Interviewer: The target is Regulator of ribonuclease activity B, from Balneolaceae: MKRSENINQEVVNNITRFGGDLDEERPVDFFLYFPSEYAAVQVEVELINLRFYTEVRYDELTEDWGLFANKKMNVTTERLEDIGNWMEQLANKYGGQYDGWGTVI

The starting nanobody, numbered sequentially along its chain, is: EVQLLESGGGLVQAGDSLRLSCAASGRTFSIRGMGWFRQAPGKEREFVAAIRRFPGPTYYADSVKGRFTISRDNAKNTVYLQMNSLKPEDTAIYYCAAGSSRGGLWLNVGGGYDYWGQGTQVTVSS

Designer: Every structure and binding outcome here is a computed prediction, not a measurement.

Interviewer: What happens in the first trial, with P55Q+L105E in the binder?

Designer: The pair is predicted to be harmless. In CDR2, Pro55 only grazes target Arg57, whereas glutamine makes backbone hydrogen bonds to target Arg57 and Asp59. In CDR3, glutamate loses Leu105's backbone pairing with target Thr103, and the pose shifts. Gains and losses may cancel, and the starting design remains the parent sequence.

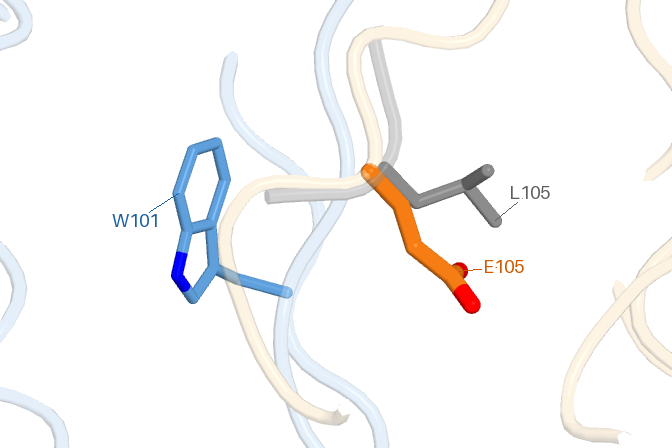
L105E beside target Trp101, with the old side chain gray, the new one orange and target residues blue. Each close-up shows one of several predicted models, with close polar atoms joined by dashes; a bond that most other predictions lack is treated as absent in the text.

Interviewer: And R52Y+L107V?

Designer: This is also predicted to be harmless, so neither is kept. Tyr52 in CDR2 extends arginine's contact with target Phe31 to neighboring Tyr33. Val107 in CDR3 keeps leucine's backbone pairing with target Thr103 and adds contact with Val104. However, the pose moves and binder Phe54 leaves target Phe31, perhaps offsetting the extra packing.

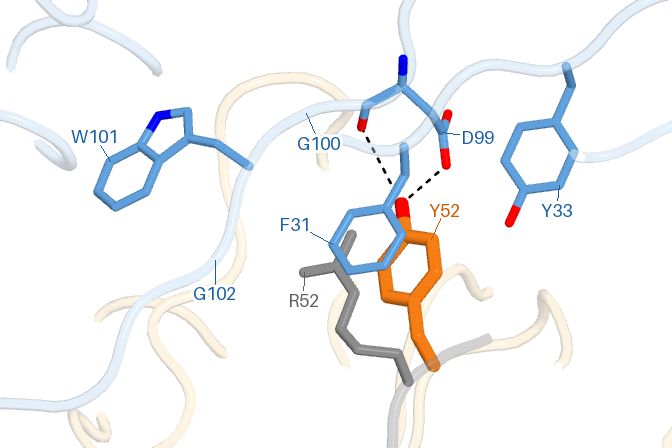
R52Y with target Phe31, Tyr33 and Trp101.

Interviewer: What about W106N+L107Y, side by side in CDR3?

Designer: Together they are predicted to be helpful, and they enter the parent sequence. Trp106 covers a broad target patch including Val11, Ile15 and Trp101. In a shifted pose, the smaller asparagine covers less but hydrogen bonds to target Asn14 and the Val11 backbone. Tyr107 keeps the backbone pairing, lies against target Gly102, Thr103 and Val104, and hydrogen bonds to target Asp29. A ring with a polar tip plausibly suits that mixed surface, though the credit belongs to the pair.

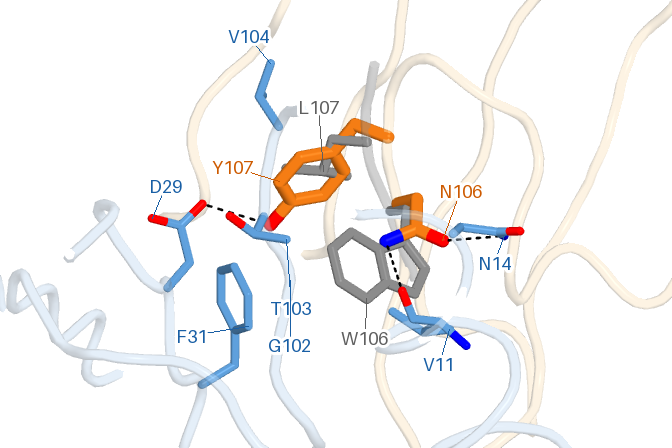
W106N+L107Y with target Val11, Asn14, Asp29 and Val104.

Interviewer: How does N106I+Y107V compare with that?

Designer: It is predicted to be harmless and is not adopted. Ile106 trades asparagine's hydrogen bonds for packing against target Val11, Asn14 and Ile15. Val107 retains only the backbone pairing, losing tyrosine's packing and its bond to target Asp29. Nonpolar contact at one position may compensate for losses at the other.

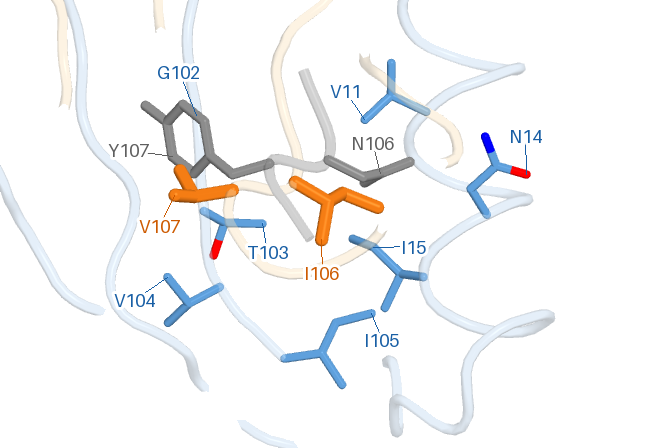
N106I+Y107V with target Val11, Asn14, Ile15 and Thr103.

Interviewer: What does R32Y+F54L do?

Designer: That combination is predicted to be harmful, so the parent sequence stands. Arg32 in CDR1 forms a salt bridge with target Asp99, which neutral tyrosine cannot replace. In CDR2, Phe54 rests against target Arg57 and Asp59, while leucine settles against target Phe31, Tyr33 and Gly66. Either the lost charge pair or the changed packing could be responsible.

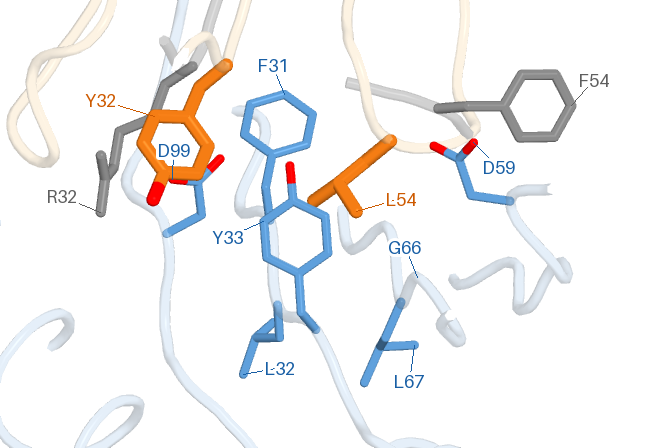
R32Y+F54L with target Phe31, Tyr33, Asp59 and Asp99.

Interviewer: Next is Y59F+V109T.

Designer: The prediction is harmless, and neither carries forward. Without its hydroxyl, binder position 59 in CDR2 loses a hydrogen bond to target Asp29 but still touches Val104. In CDR3, Thr109 keeps valine's contacts with target Phe18 and Ile105, and its new hydroxyl bonds to Asn14. This looks like an even exchange.

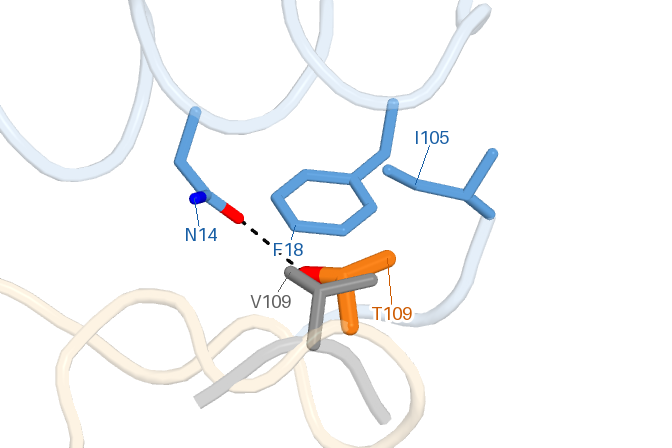
V109T with target Asn14, Phe18 and Ile105.

Interviewer: And R52M+Y107Q?

Designer: These too are predicted to be harmless, leaving the parent sequence unchanged. Arg52 touches target Phe31 and bonds to the backbone of Asp99 and Trp101. Methionine makes no lasting contact, but binder Arg32 takes over those backbone bonds. Gln107 reproduces tyrosine's bond to target Asp29 and much of its packing, suggesting that a long polar side chain can serve here without a ring.

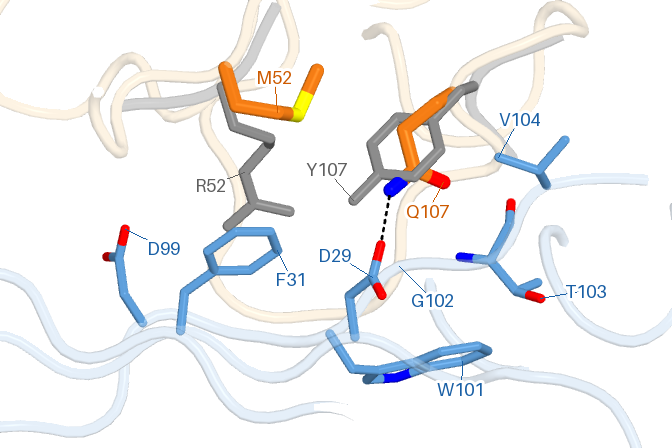
R52M+Y107Q with target Asp29, Phe31, Asp99 and Thr103.

Interviewer: What comes of G33V+P55L?

Designer: They are predicted to be helpful, and both join the parent sequence. Where Pro55 only brushes target Arg57, leucine reaches across the target's Glu55, Val56, Arg57, Leu67 and Phe68. Binder Arg53 also gains a hydrogen bond to target Tyr33 and a salt bridge with Asp59. Position 33 in CDR1 has no steady target contact as glycine or valine. Leucine's nonpolar reach is the visible explanation, but valine could contribute by shaping the loop.

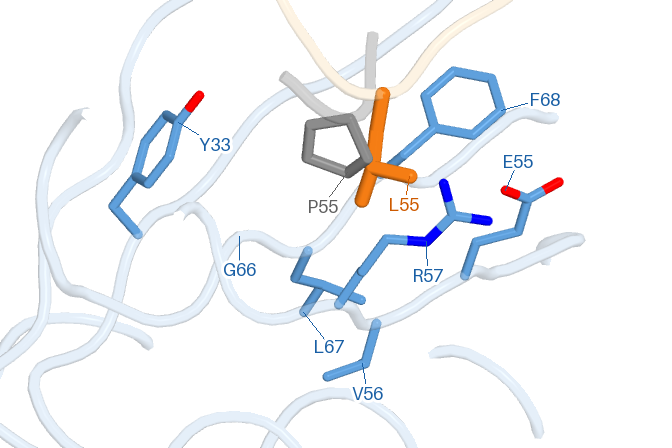
P55L with target Glu55, Val56, Arg57, Leu67 and Phe68.

Interviewer: Back in CDR3, what about N106Y+G110A?

Designer: This pair is predicted to be very helpful and becomes part of the parent sequence. By now, Asn106 touches only target Ile105. Tyrosine lies against target Trp101, Thr103 and Ile105 and hydrogen bonds to Thr77. Binder Gly103 also gains backbone pairing with target Asp99 and Trp101, so the ring may help seat the loop along that strand. Ala110, like glycine before it, makes no lasting contact, though an indirect contribution remains possible.

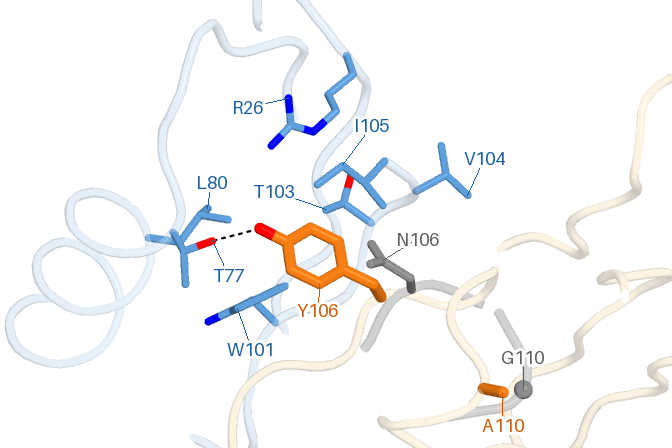
N106Y+G110A with target Thr77, Trp101, Thr103 and Ile105.

Interviewer: How does L105E+Y106G fare?

Designer: It is predicted to be harmful and is dropped. Glycine removes the ring's packing and its bond to target Thr77. Glu105 loses leucine's backbone pairing with target Trp101 and Thr103, and binder Gly103 comes unpaired too. L105E was tolerated earlier, which points toward the missing ring, but that was with a different parent sequence and partner substitution.

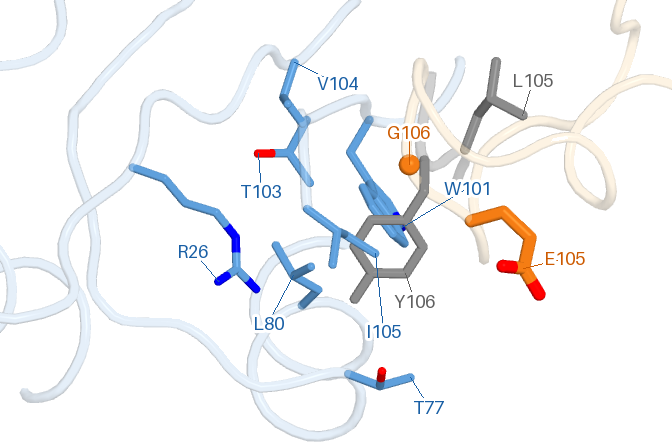
L105E+Y106G with target Thr77, Trp101, Thr103 and Ile105.

Interviewer: What about R102N+G103W, in the same loop?

Designer: A harmful result is predicted, so the parent sequence holds. Arg102 forms salt bridges with target Glu88 and Asp99. Asparagine still hydrogen bonds to Asp99 but has no charge and loses Glu88. Trp103 replaces glycine's backbone pairing with packing against target Tyr98, Asp99 and Gly100, while binder Tyr106 loses target Thr77 and Trp101. Added bulk seems a poor trade for charge pairing and a close backbone fit.

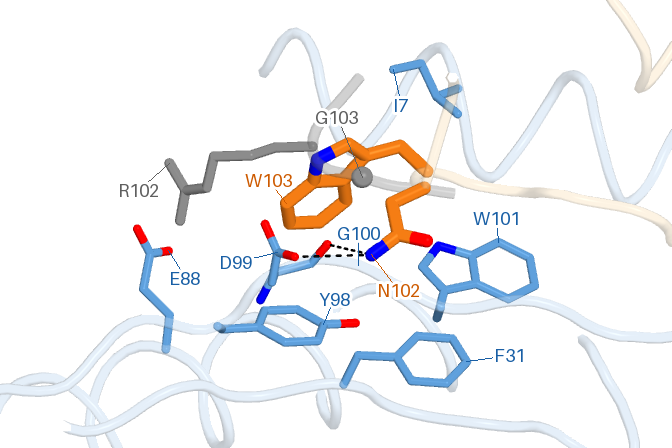
R102N+G103W with target Glu88, Tyr98, Asp99 and Trp101.

Interviewer: And L105I+Y106F?

Designer: That is predicted to be harmless, though it is not carried forward. Ile105 preserves leucine's backbone pairing. Phe106 cannot bond to target Thr77, but it keeps tyrosine's packing and adds target Val11, Ile15 and Val104. The hydroxyl therefore appears dispensable when the ring is well packed.

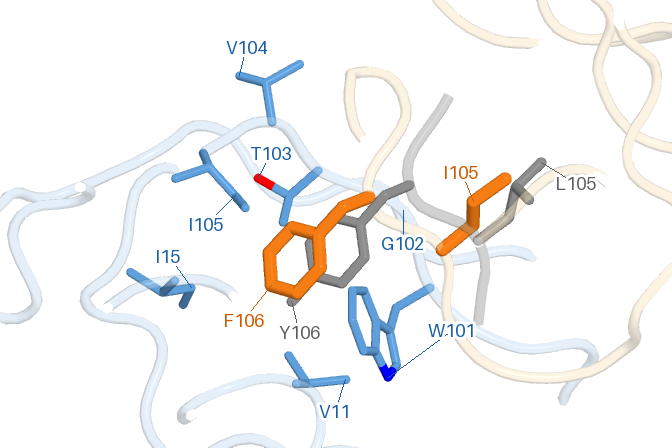
L105I+Y106F with target Val11, Ile15, Trp101 and Ile105.

Interviewer: What happens with G56R+G104P?

Designer: They are predicted to be very harmful and are left out. Both glycines make only glancing contact with the target. Arg56 in CDR2 gains a salt bridge with target Glu55, and Pro104 in CDR3 meets target Ile7 and Trp101. Yet binder Gly103 loses its backbone pairing, and binder Tyr106 its bond to target Thr77. Proline restricts the backbone and may distort this stretch, although the arginine cannot be cleared.

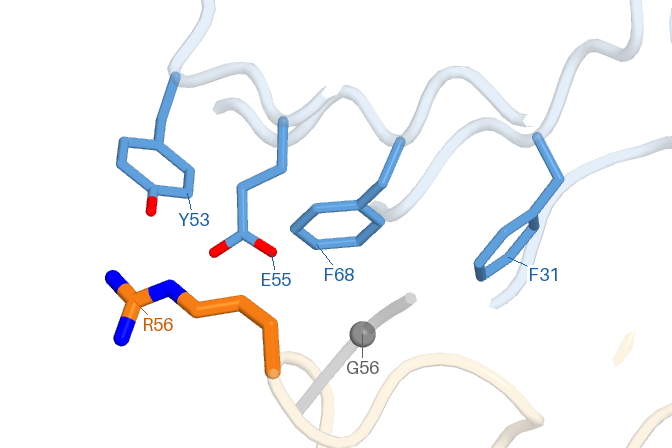
G56R with target Phe31, Tyr53, Glu55 and Phe68.

Interviewer: How about F54Q+N108W?

Designer: This is predicted to be very harmful and is not kept. In the parent sequence, Phe54 lies against target Arg57, Tyr58 and Asp59, while Asn108 in CDR3 touches target Val104 and bonds to the Ile105 backbone. The variant has no reliably modeled pose, so its contacts cannot explain the result. Losing a ring in one loop and adding bulk in another are both possible causes.

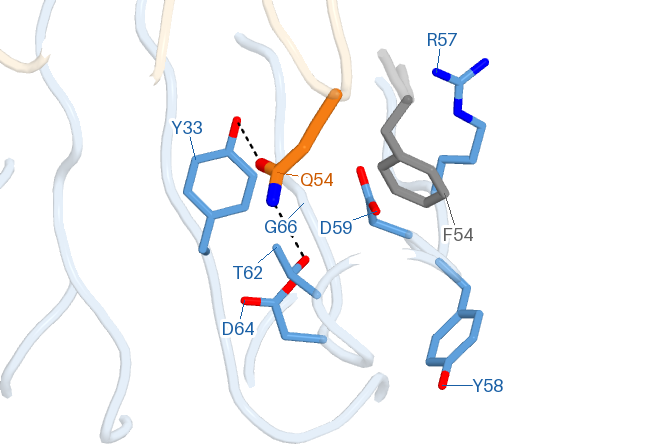
F54Q with target Tyr33, Arg57, Tyr58 and Asp59.

Interviewer: And R53K+Y107V?

Designer: The prediction is very harmful, and the parent sequence stays. Arg53 in CDR2 engages target Tyr33, Asp59 and Leu61, whereas lysine only skims Leu61 despite having the same charge. Val107 again keeps just its backbone pairing, losing target Asp29. Because valine was tolerated there in earlier pairs, I suspect the loss of arginine's broad, hydrogen-bonding tip, but this trial does not isolate it.

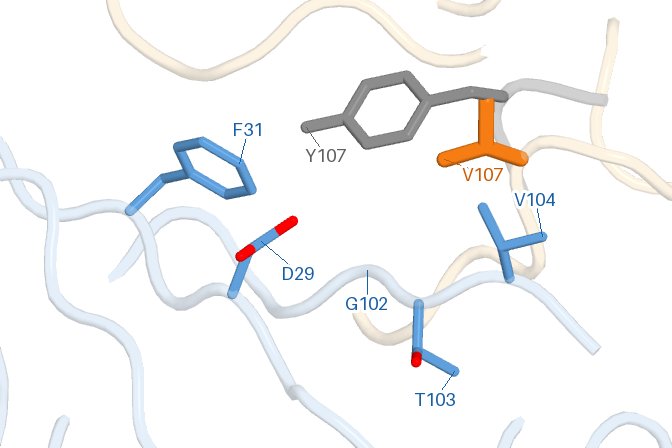
Y107V with target Asp29, Gly102, Thr103 and Val104.

Interviewer: What does F54I+L55I give?

Designer: It is predicted to be harmful, so neither is retained. Ile54 keeps contact with target Asp59 and makes a backbone bond to Arg57, but lacks the ring's packing on Arg57 and Tyr58. Ile55 adds target Phe31 and Val56 to leucine's contacts, while binder Arg53 loses its bond to target Tyr33. Every replacement of Phe54 has fared worse, suggesting that its flat ring matters, though each came with another substitution.

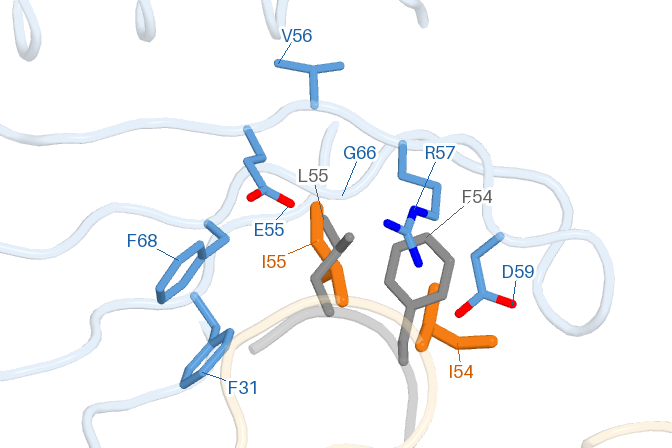
F54I+L55I with target Phe31, Glu55, Arg57, Asp59 and Phe68.

Interviewer: What about P57A+G104N?

Designer: These are predicted to be very harmful and go no further. Alanine gives up the contacts that Pro57 in CDR2 makes with target Asp29 and Phe68. Asn104 hydrogen bonds to target Trp101, which glycine hardly touches, but binder Arg102 loses target Glu88 and binder Arg53 loses its bond to target Tyr33. As with proline, a side chain at 104 may disturb the loop, though losing Pro57 could matter as much.

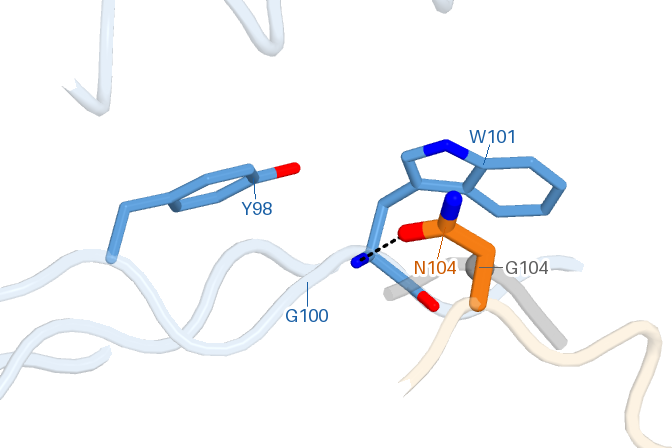
G104N with target Tyr98, Gly100 and Trp101.

Interviewer: And Y107S+N108Y?

Designer: The pair is predicted to be very harmful and is set aside. Ser107 loses tyrosine's packing, its bond to target Asp29 and even the backbone pairing with target Thr103 that valine and glutamine preserve. Tyr108 rests along target Thr103, Val104 and Ile105 without asparagine's hydrogen bond. The pose shifts, and binder Arg102 loses target Glu88. Moving the ring along by one position seems to unseat the loop.

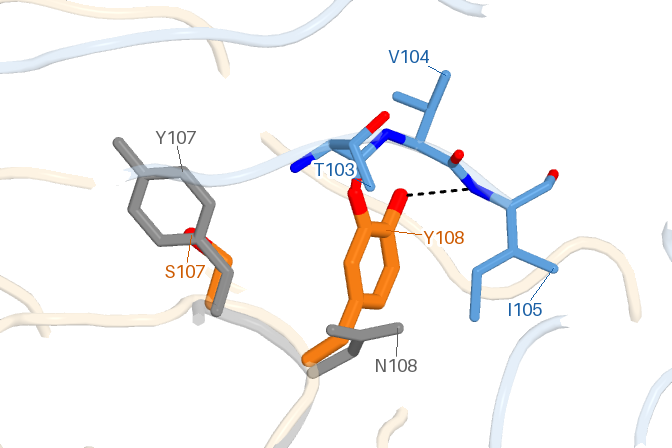
Y107S+N108Y with target Thr103, Val104 and Ile105, the old binder overlaid on the new pose.

Interviewer: Which design is best overall?

Designer: It is the one carrying G33V+P55L+W106Y+L107Y+G110A, with a confidently modeled interface and predicted binding far better than the start: EVQLLESGGGLVQAGDSLRLSCAASGRTFSIRVMGWFRQAPGKEREFVAAIRRFLGPTYYADSVKGRFTISRDNAKNTVYLQMNSLKPEDTAIYYCAAGSSRGGLYYNVAGGYDYWGQGTQVTVSS

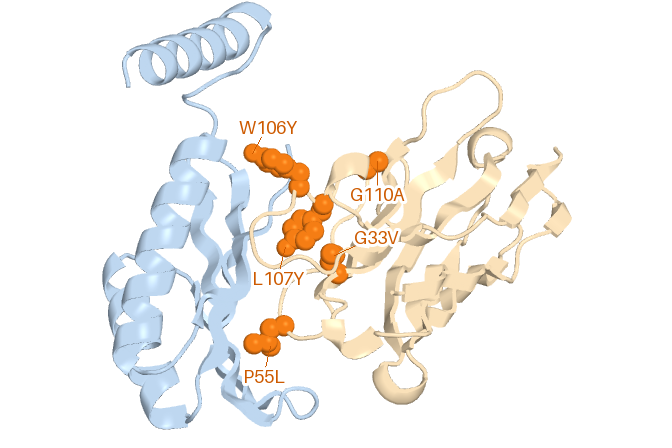
The final complex, with the target pale blue, the binder pale orange and side chains that differ from the start as orange spheres.

Interviewer: What does this target want from a binder?

Designer: The predictions favor a CDR3 whose backbone pairs with the target from Asp99 to Thr103, through binder positions 103, 105 and 107. They favor glycine at binder 103 and 104, an aromatic ring at 106 against target Trp101 and Ile105, and asparagine at 108. At 107, tyrosine or glutamine reaches target Asp29, though valine is sometimes tolerated.

They also favor arginine at binder 32 and 102 for target Asp99 and Glu88, and at 53 for target Tyr33 and Asp59. In CDR2, the preferred packing comes from Phe54, Leu55 and Pro57, against the target surface around Arg57 and Phe68. Binder positions 52, 59 and 109 look more forgiving.

Since substitutions came in pairs, these preferences are inferences. They argue against replacing those arginines, stripping the rings from binder 54 or 106, enlarging the CDR3 glycines at 103 and 104, or putting a bulky aromatic at 108. New contacts generally fail to pay when the backbone pairing or salt bridges nearby give way.